Biochemist: What is the target?

Structural biologist: It is a CoA-binding domain-containing protein from Burkholderiales. The site combines a polar, histidine-bearing loop, neighbouring helices and some hydrophobic side chains. In what follows, structures and binding outcomes are computed, not measured.

Biochemist: The target sequence is: MTTPLPPNVDTDAAITTLLRECRSIAVVGLSPKAHRDSHHVALYLQQQGYRIVPVNPLATEILGERCWPSLTEAARHVQIDLVDVFRQSDEVPAIADEAIAIGARGLWLQLGVHHNAACEHARAAGLAVVQDKCTLVEHQRLNALDGAAQGRPAS

The starting design, an 87-residue minibinder, is: MSERERRLKEGYRILERIEEVLDEMPEVDEDVAKYVVPLSNLFKLVYSGLMDFGGFEESAFSNFDPSGFNPEVRRLLRRFFRVMLGR

The two are predicted to dock like this:
Amino acid sequence: MTTPLPPNVDTDAAITTLLRECRSIAVVGLSPKAHRDSHHVALYLQQQGYRIVPVNPLATEILGERCWPSLTEAARHVQIDLVDVFRQSDEVPAIADEAIAIGARGLWLQLGVHHNAACEHARAAGLAVVQDKCTLVEHQRLNALDGAAQGRPAS
Amino acid sequence: MSERERRLKEGYRILERIEEVLDEMPEVDEDVAKYVVPLSNLFKLVYSGLMDFGGFEESAFSNFDPSGFNPEVRRLLRRFFRVMLGR
Repeated sequence: MTTPLPPNVDTDAAITTLLRECRSIAVVGLSPKAHRDSHHVALYLQQQGYRIVPVNPLATEILGERCWPSLTEAARHVQIDLVDVFRQSDEVPAIADEAIAIGARGLWLQLGVHHNAACEHARAAGLAVVQDKCTLVEHQRLNALDGAAQGRPAS
Repeated sequence: MSERERRLKEGYRILERIEEVLDEMPEVDEDVAKYVVPLSNLFKLVYSGLMDFGGFEESAFSNFDPSGFNPEVRRLLRRFFRVMLGR
């Protein structure tokens, strides 16, 4: 039995794995309002080719996608690879439990969202976990690195 | 907690408050939303260590004039820049 990794160890490996290998992203706390951070981040990811699965009990459609009231309900209808969380830190344990139960590959807590115990719980269940980082920022960073590694100009 | 951490936590709370104020408006002015989104993206770069706080002194934000915005949003933006610039 492997010991869970300490916080902040090898977060880059989890980031790379999740953004390169996941195709569907459930965005928990996705707002339909364009000024909201969750909205423009989800729009960016959609424009990059990810399938966005909005999770928000107060809406029926966001970004042209059906919006589900919970992760559990969404997962009955749509495959979910990555759970991307725009909620307060004290809500994270319940969301992590749902991510584990639906068999997600990863749990990602956005900027300002932290919960070390819930992250370790999800890791122990086999999920790749990132916390306190923005999926948009990390996606742009990885694309810049890929362009440099291939030796060609960014397009 | 370091000074950087304090400024980032305060900046984060101010941006969240701006979003909350805009949520309560019947319609969000398109110019306000178009300004707030790039500002939020710059904050994330500083938060992630990819840019320093001097990024808020770049010419794009050095002439910022919120006089046409909702008064509460205007006050919050002024406070946000003060915090980010250490003033």

What happens with the binder mutation Asp23Tyr?

Structural biologist: Asp23, in the binder's first helix, forms a salt bridge with target Arg36 and hydrogen bonds with Lys33 and His35. The mutant ranks far lower than the start and cannot be placed reliably on the target. A bulky, neutral ring probably cannot replace a small carboxylate beside this basic loop.

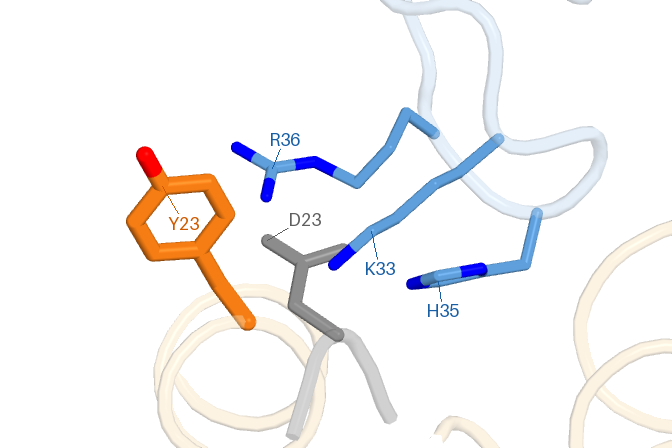
Asp23Tyr near target Lys33, His35 and Arg36, with the old side chain gray, the new one orange and target residues blue. Dashes in these pictures mark polar contacts in a single prediction; a bond that most other predictions lack is treated as absent in the text.

Biochemist: And Ser40Asn/Tyr47Ile?

Structural biologist: Both sit in the binder's second helix. Ser40 hydrogen-bonds to target Asp37, while Tyr47 lies against Leu111 and Asp132 and hydrogen-bonds to the latter. The pair underperforms badly in silico, leaving the binding mode uncertain. Isoleucine lacks tyrosine's hydroxyl, but either mutation could be responsible.

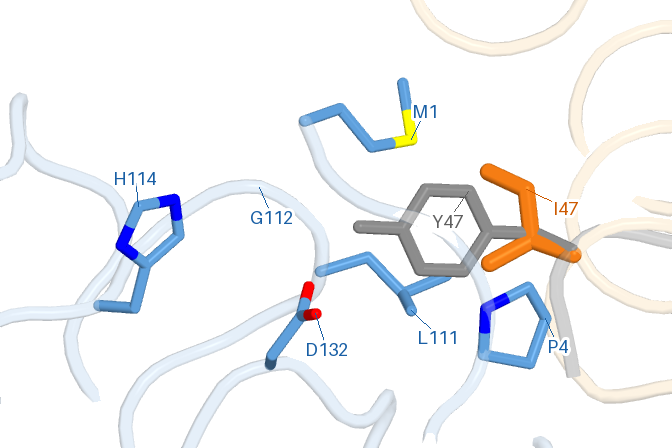
Tyr47Ile, with target residues including Leu111, Gly112 and Asp132.

Biochemist: What about Glu20Asp?

Structural biologist: Glu20, in the first helix, only grazes target Arg36. The ranking is essentially unchanged, so the start remains the parent sequence. Aspartate does form a salt bridge with Arg36, perhaps adding little because binder Glu19 and Asp23 already pair with it.

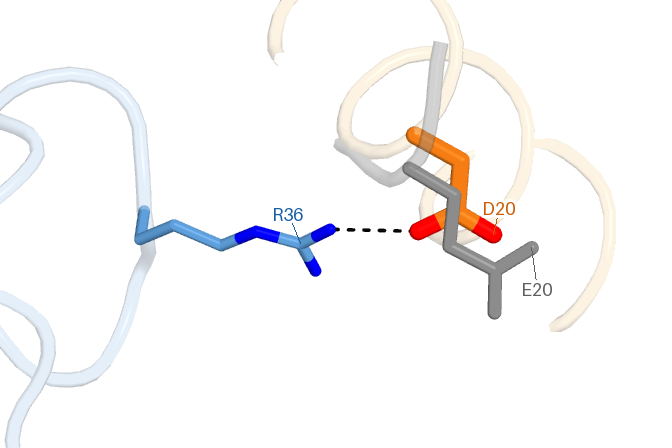
Glu20Asp beside target Arg36.

Biochemist: How does Ser40Met fare?

Structural biologist: It removes the hydroxyl that bonds to target Asp37. This design ranks higher and becomes the parent sequence. Met40 rests against Asp37, binder Ala33 gains contact with His35, and binder Tyr12 loses its packing with Gly112. Filling space here may be worth more than a hydrogen bond that water can also supply.

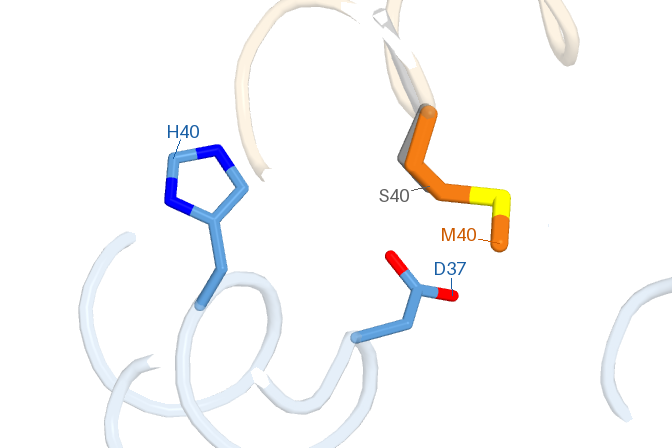
Ser40Met with target Asp37 and His40.

Biochemist: What does Tyr47Met/Gly68Ile do?

Structural biologist: Tyr47 touches target Leu111 and Asp132, whereas Gly68, in a binder loop, has no lasting target contact. The result ranks far lower, with no dependable placement. Methionine cannot reproduce the hydroxyl's bond to Asp132, and isoleucine might strain a loop that needs glycine's flexibility. This step cannot separate the two.

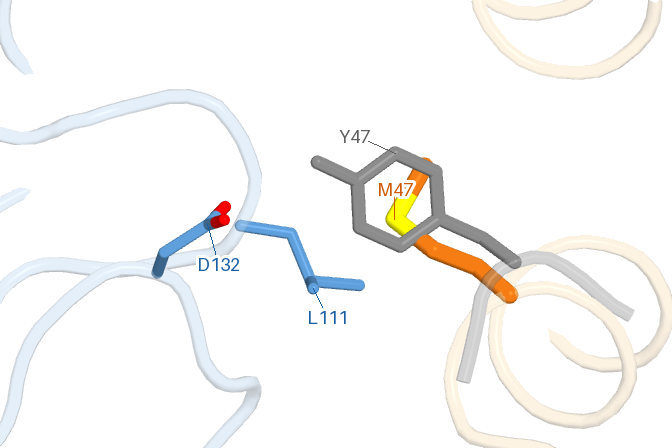
Tyr47Met with target Leu111 and Asp132.

Biochemist: And Val37Tyr on the binder?

Structural biologist: Val37, in the second helix, nestles against target His35 and His40. Tyrosine underperforms the parent sequence in silico. It touches Ala34 and His35 and hydrogen-bonds to their backbone, and binder Lys44 picks up Val137, but the His40 contact goes. A compact side chain seems to fit between the histidines better.

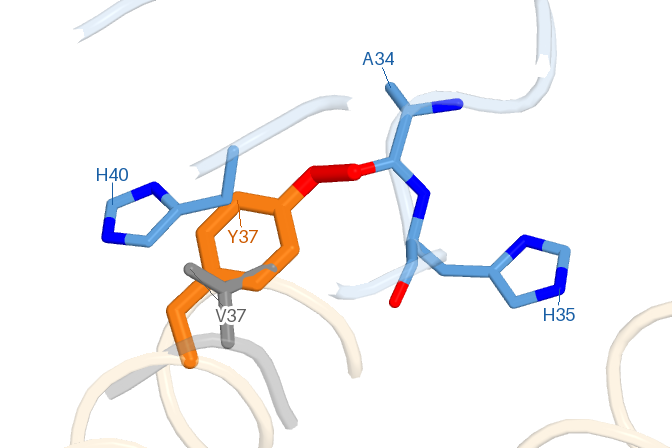
Val37Tyr among target Ala34, His35 and His40.

Biochemist: What comes of Lys44Arg?

Structural biologist: Lys44, also in the second helix, makes a salt bridge with target Asp37 and leans on Leu111 and Cys134. Arginine ranks much lower. It keeps those contacts and adds Val137, while target His35 gains binder Glu19 but loses packing from Ala33 and Val37. The broader guanidinium may nudge the helix, though the contacts hardly explain so large a drop.

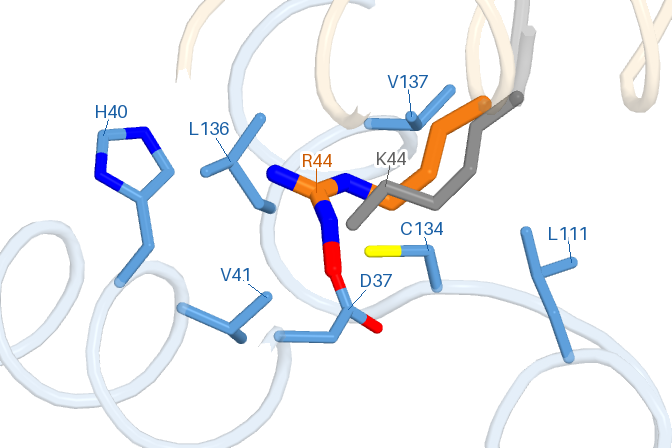
Lys44Arg with target residues including Asp37, Leu111, Cys134 and Val137.

Biochemist: How about Tyr12Phe/Asn41Tyr?

Structural biologist: Tyr12, in the first helix, now only brushes target Leu111 and Gly112. Asn41, in the second, hydrogen-bonds to target His40. Together the mutations outperform the parent sequence in silico, and both are carried forward. Phe12 settles against Leu111, and Tyr41 reaches Leu136 and Gln140, hydrogen-bonding to the glutamine. Binder Asp23 loses a salt bridge with Lys33. Both rings plausibly bury more surface, but this step cannot divide the credit.

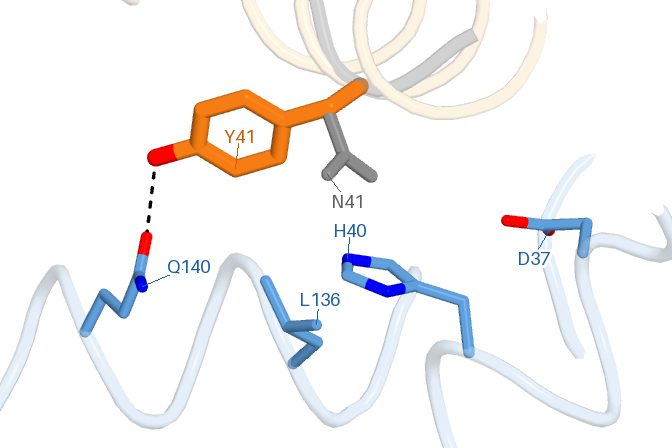
Asn41Tyr with target Asp37, His40, Leu136 and Gln140.

Biochemist: What is the effect of Ala33Ile?

Structural biologist: Ala33, in the binder's second helix, makes only slight contact with target His35. The mutant ranks far lower, and no convincing arrangement of the complex emerges. There may be too little room beside the target loop for a branched side chain.

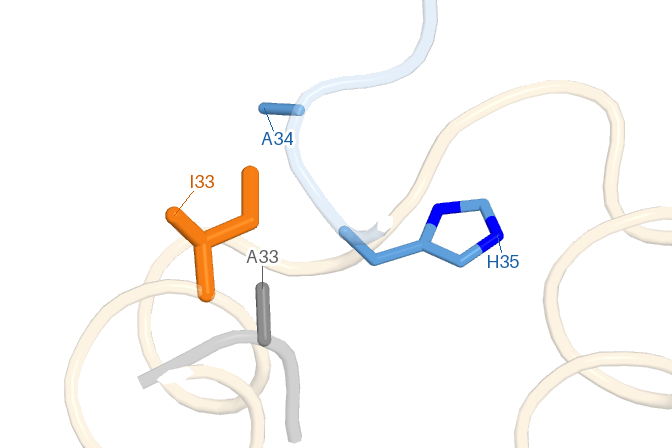
Ala33Ile near target Ala34 and His35.

Biochemist: And Tyr41Leu?

Structural biologist: This replaces the ring that lies on target Leu136 and bonds to Gln140. Leucine underperforms by a wide margin in silico. It merely skims Leu136, Val137 and Gln140, although binder Lys44 gains Val137. Tyrosine's reach and hydroxyl therefore appear to matter, with hydrophobicity alone not enough.

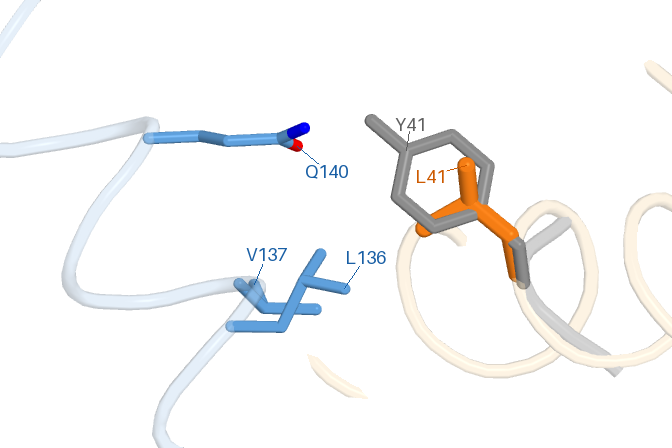
Tyr41Leu with target Leu136, Val137 and Gln140.

Biochemist: What happens with Glu20Arg/Asp52Ser?

Structural biologist: Glu20 is at the fringe of target Arg36, and Asp52, in a binder loop, has no persistent partner on the target. The design ranks about level with the parent sequence, which stays. Neither new residue holds a target contact, though binder Asp23 now also packs against Arg36. Both positions seem peripheral.

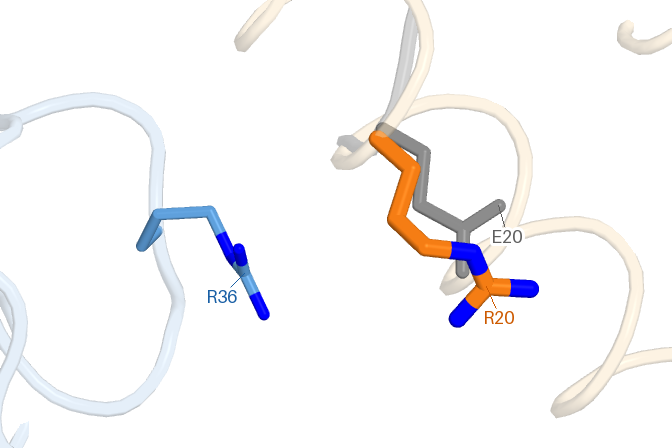
Glu20Arg near target Arg36.

Biochemist: What about Phe12Arg/Tyr47Ala?

Structural biologist: Both binder rings lie on target Leu111, and Tyr47 also bonds to Asp132. This combination ranks far lower. Arg12 scarcely reaches Leu111, Ala47 touches it but loses Asp132, and binder Val37 slips off His35. Stripping aromatic cover from the leucine is a likely cause, although neither mutation is tested alone.

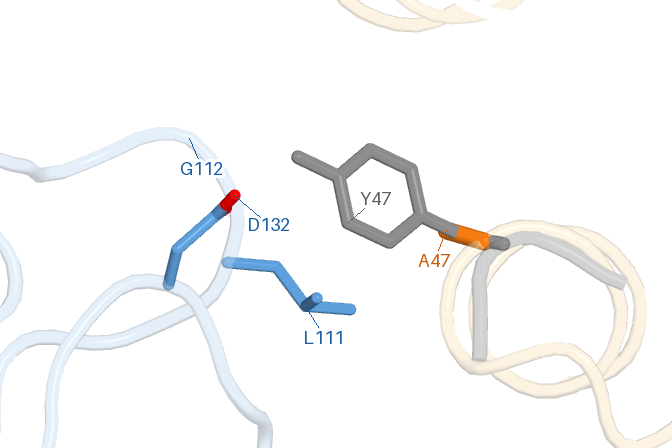
Tyr47Ala with target Leu111, Gly112 and Asp132.

Biochemist: And Glu20Arg by itself?

Structural biologist: It reverses the charge of a residue that hardly meets target Arg36. The ranking holds about steady, and the mutation is not kept. Arg20 finds no stable target partner, suggesting that charge at this edge matters little.

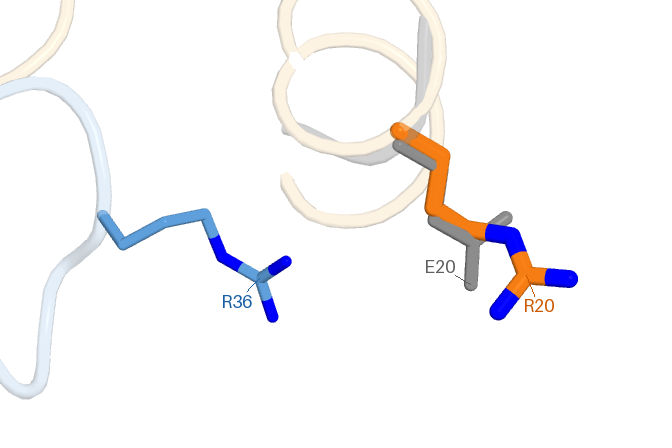
Glu20Arg, the single mutation, beside target Arg36.

Biochemist: How does Ala33Ile/Val36Ala turn out?

Structural biologist: In the binder's second helix, Ala33 lightly touches target His35, and Val36 has no regular target contact. The pair underperforms heavily in silico. Ile33 meets Ala34, Ala36 still has no partner, and the binder shifts. Its Tyr41 gains target Asp37 and His40, but Phe12 leaves Leu111. Binder Glu19 loses its packing on Arg36 and its bond to the Asp37 backbone, ending up near that residue's negative charge. Shrinking Val36 apparently does not relieve the likely crowding from isoleucine.

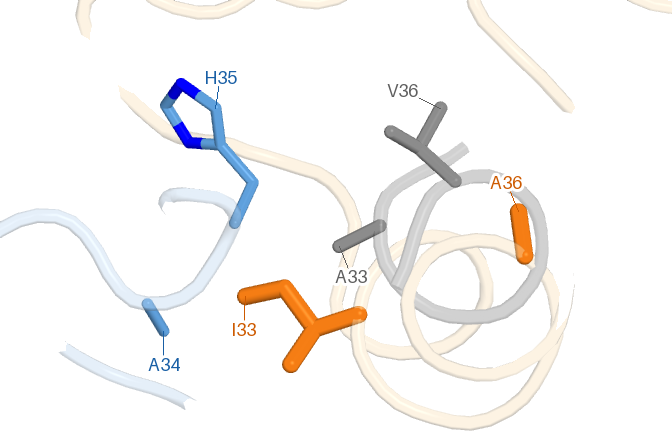
Ala33Ile/Val36Ala near target Ala34 and His35.

Biochemist: What does Met25Leu do?

Structural biologist: Met25 sits in a binder loop without sustained target contact. Leucine ranks much the same, so the parent sequence is retained. It makes no lasting contact either, as might be expected for a conservative swap away from the interface.

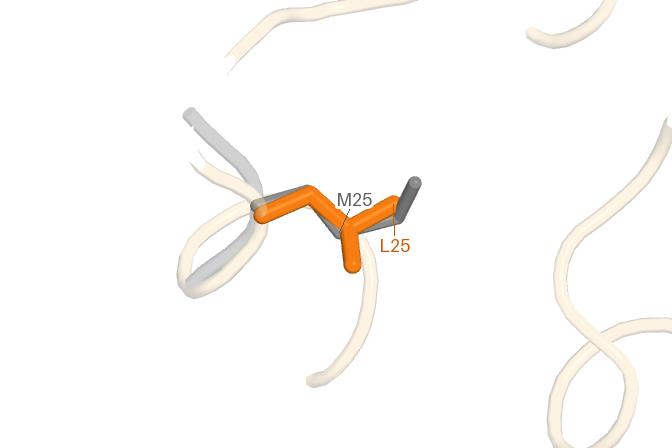
Met25Leu, with no target residue close enough to draw.

Biochemist: Which design is best overall?

Structural biologist: The one carrying Tyr12Phe/Ser40Met/Asn41Tyr ranks far higher than the start, and its interface is predicted with confidence. Its sequence is: MSERERRLKEGFRILERIEEVLDEMPEVDEDVAKYVVPLMYLFKLVYSGLMDFGGFEESAFSNFDPSGFNPEVRRLLRRFFRVMLGR

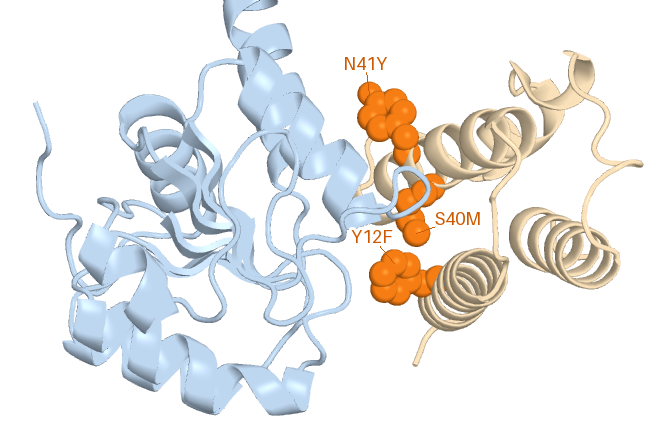
The final complex, with the target pale blue, the binder pale orange and side chains that differ from the start as orange spheres.

Biochemist: So what does this target want from a binder?

Structural biologist: On the first helix, the predictions favor acidic residues facing the target's basic loop. Binder Glu19 and Asp23 pair with Arg36, Leu22 rests on His35, and Phe12 covers Leu111, though the phenylalanine's own contribution is not isolated.

On the second helix, they favor a small residue at binder position 33, compact valine at 37 between the target histidines, and methionine at 40 against Asp37. Tyrosine suits 41, where it reaches Leu136 and Gln140. Lysine at 44 pairs with Asp37, and Leu45 meets Val137. Tyr47, spanning Leu111 and Asp132, looks worth keeping, although every replacement comes with a second mutation.

The predictions disfavor bulk at binder positions 23, 33 and 37, leucine at 41 and arginine at 44. Positions 20, 25 and 52 tolerate the substitutions tried but offer no computed gain.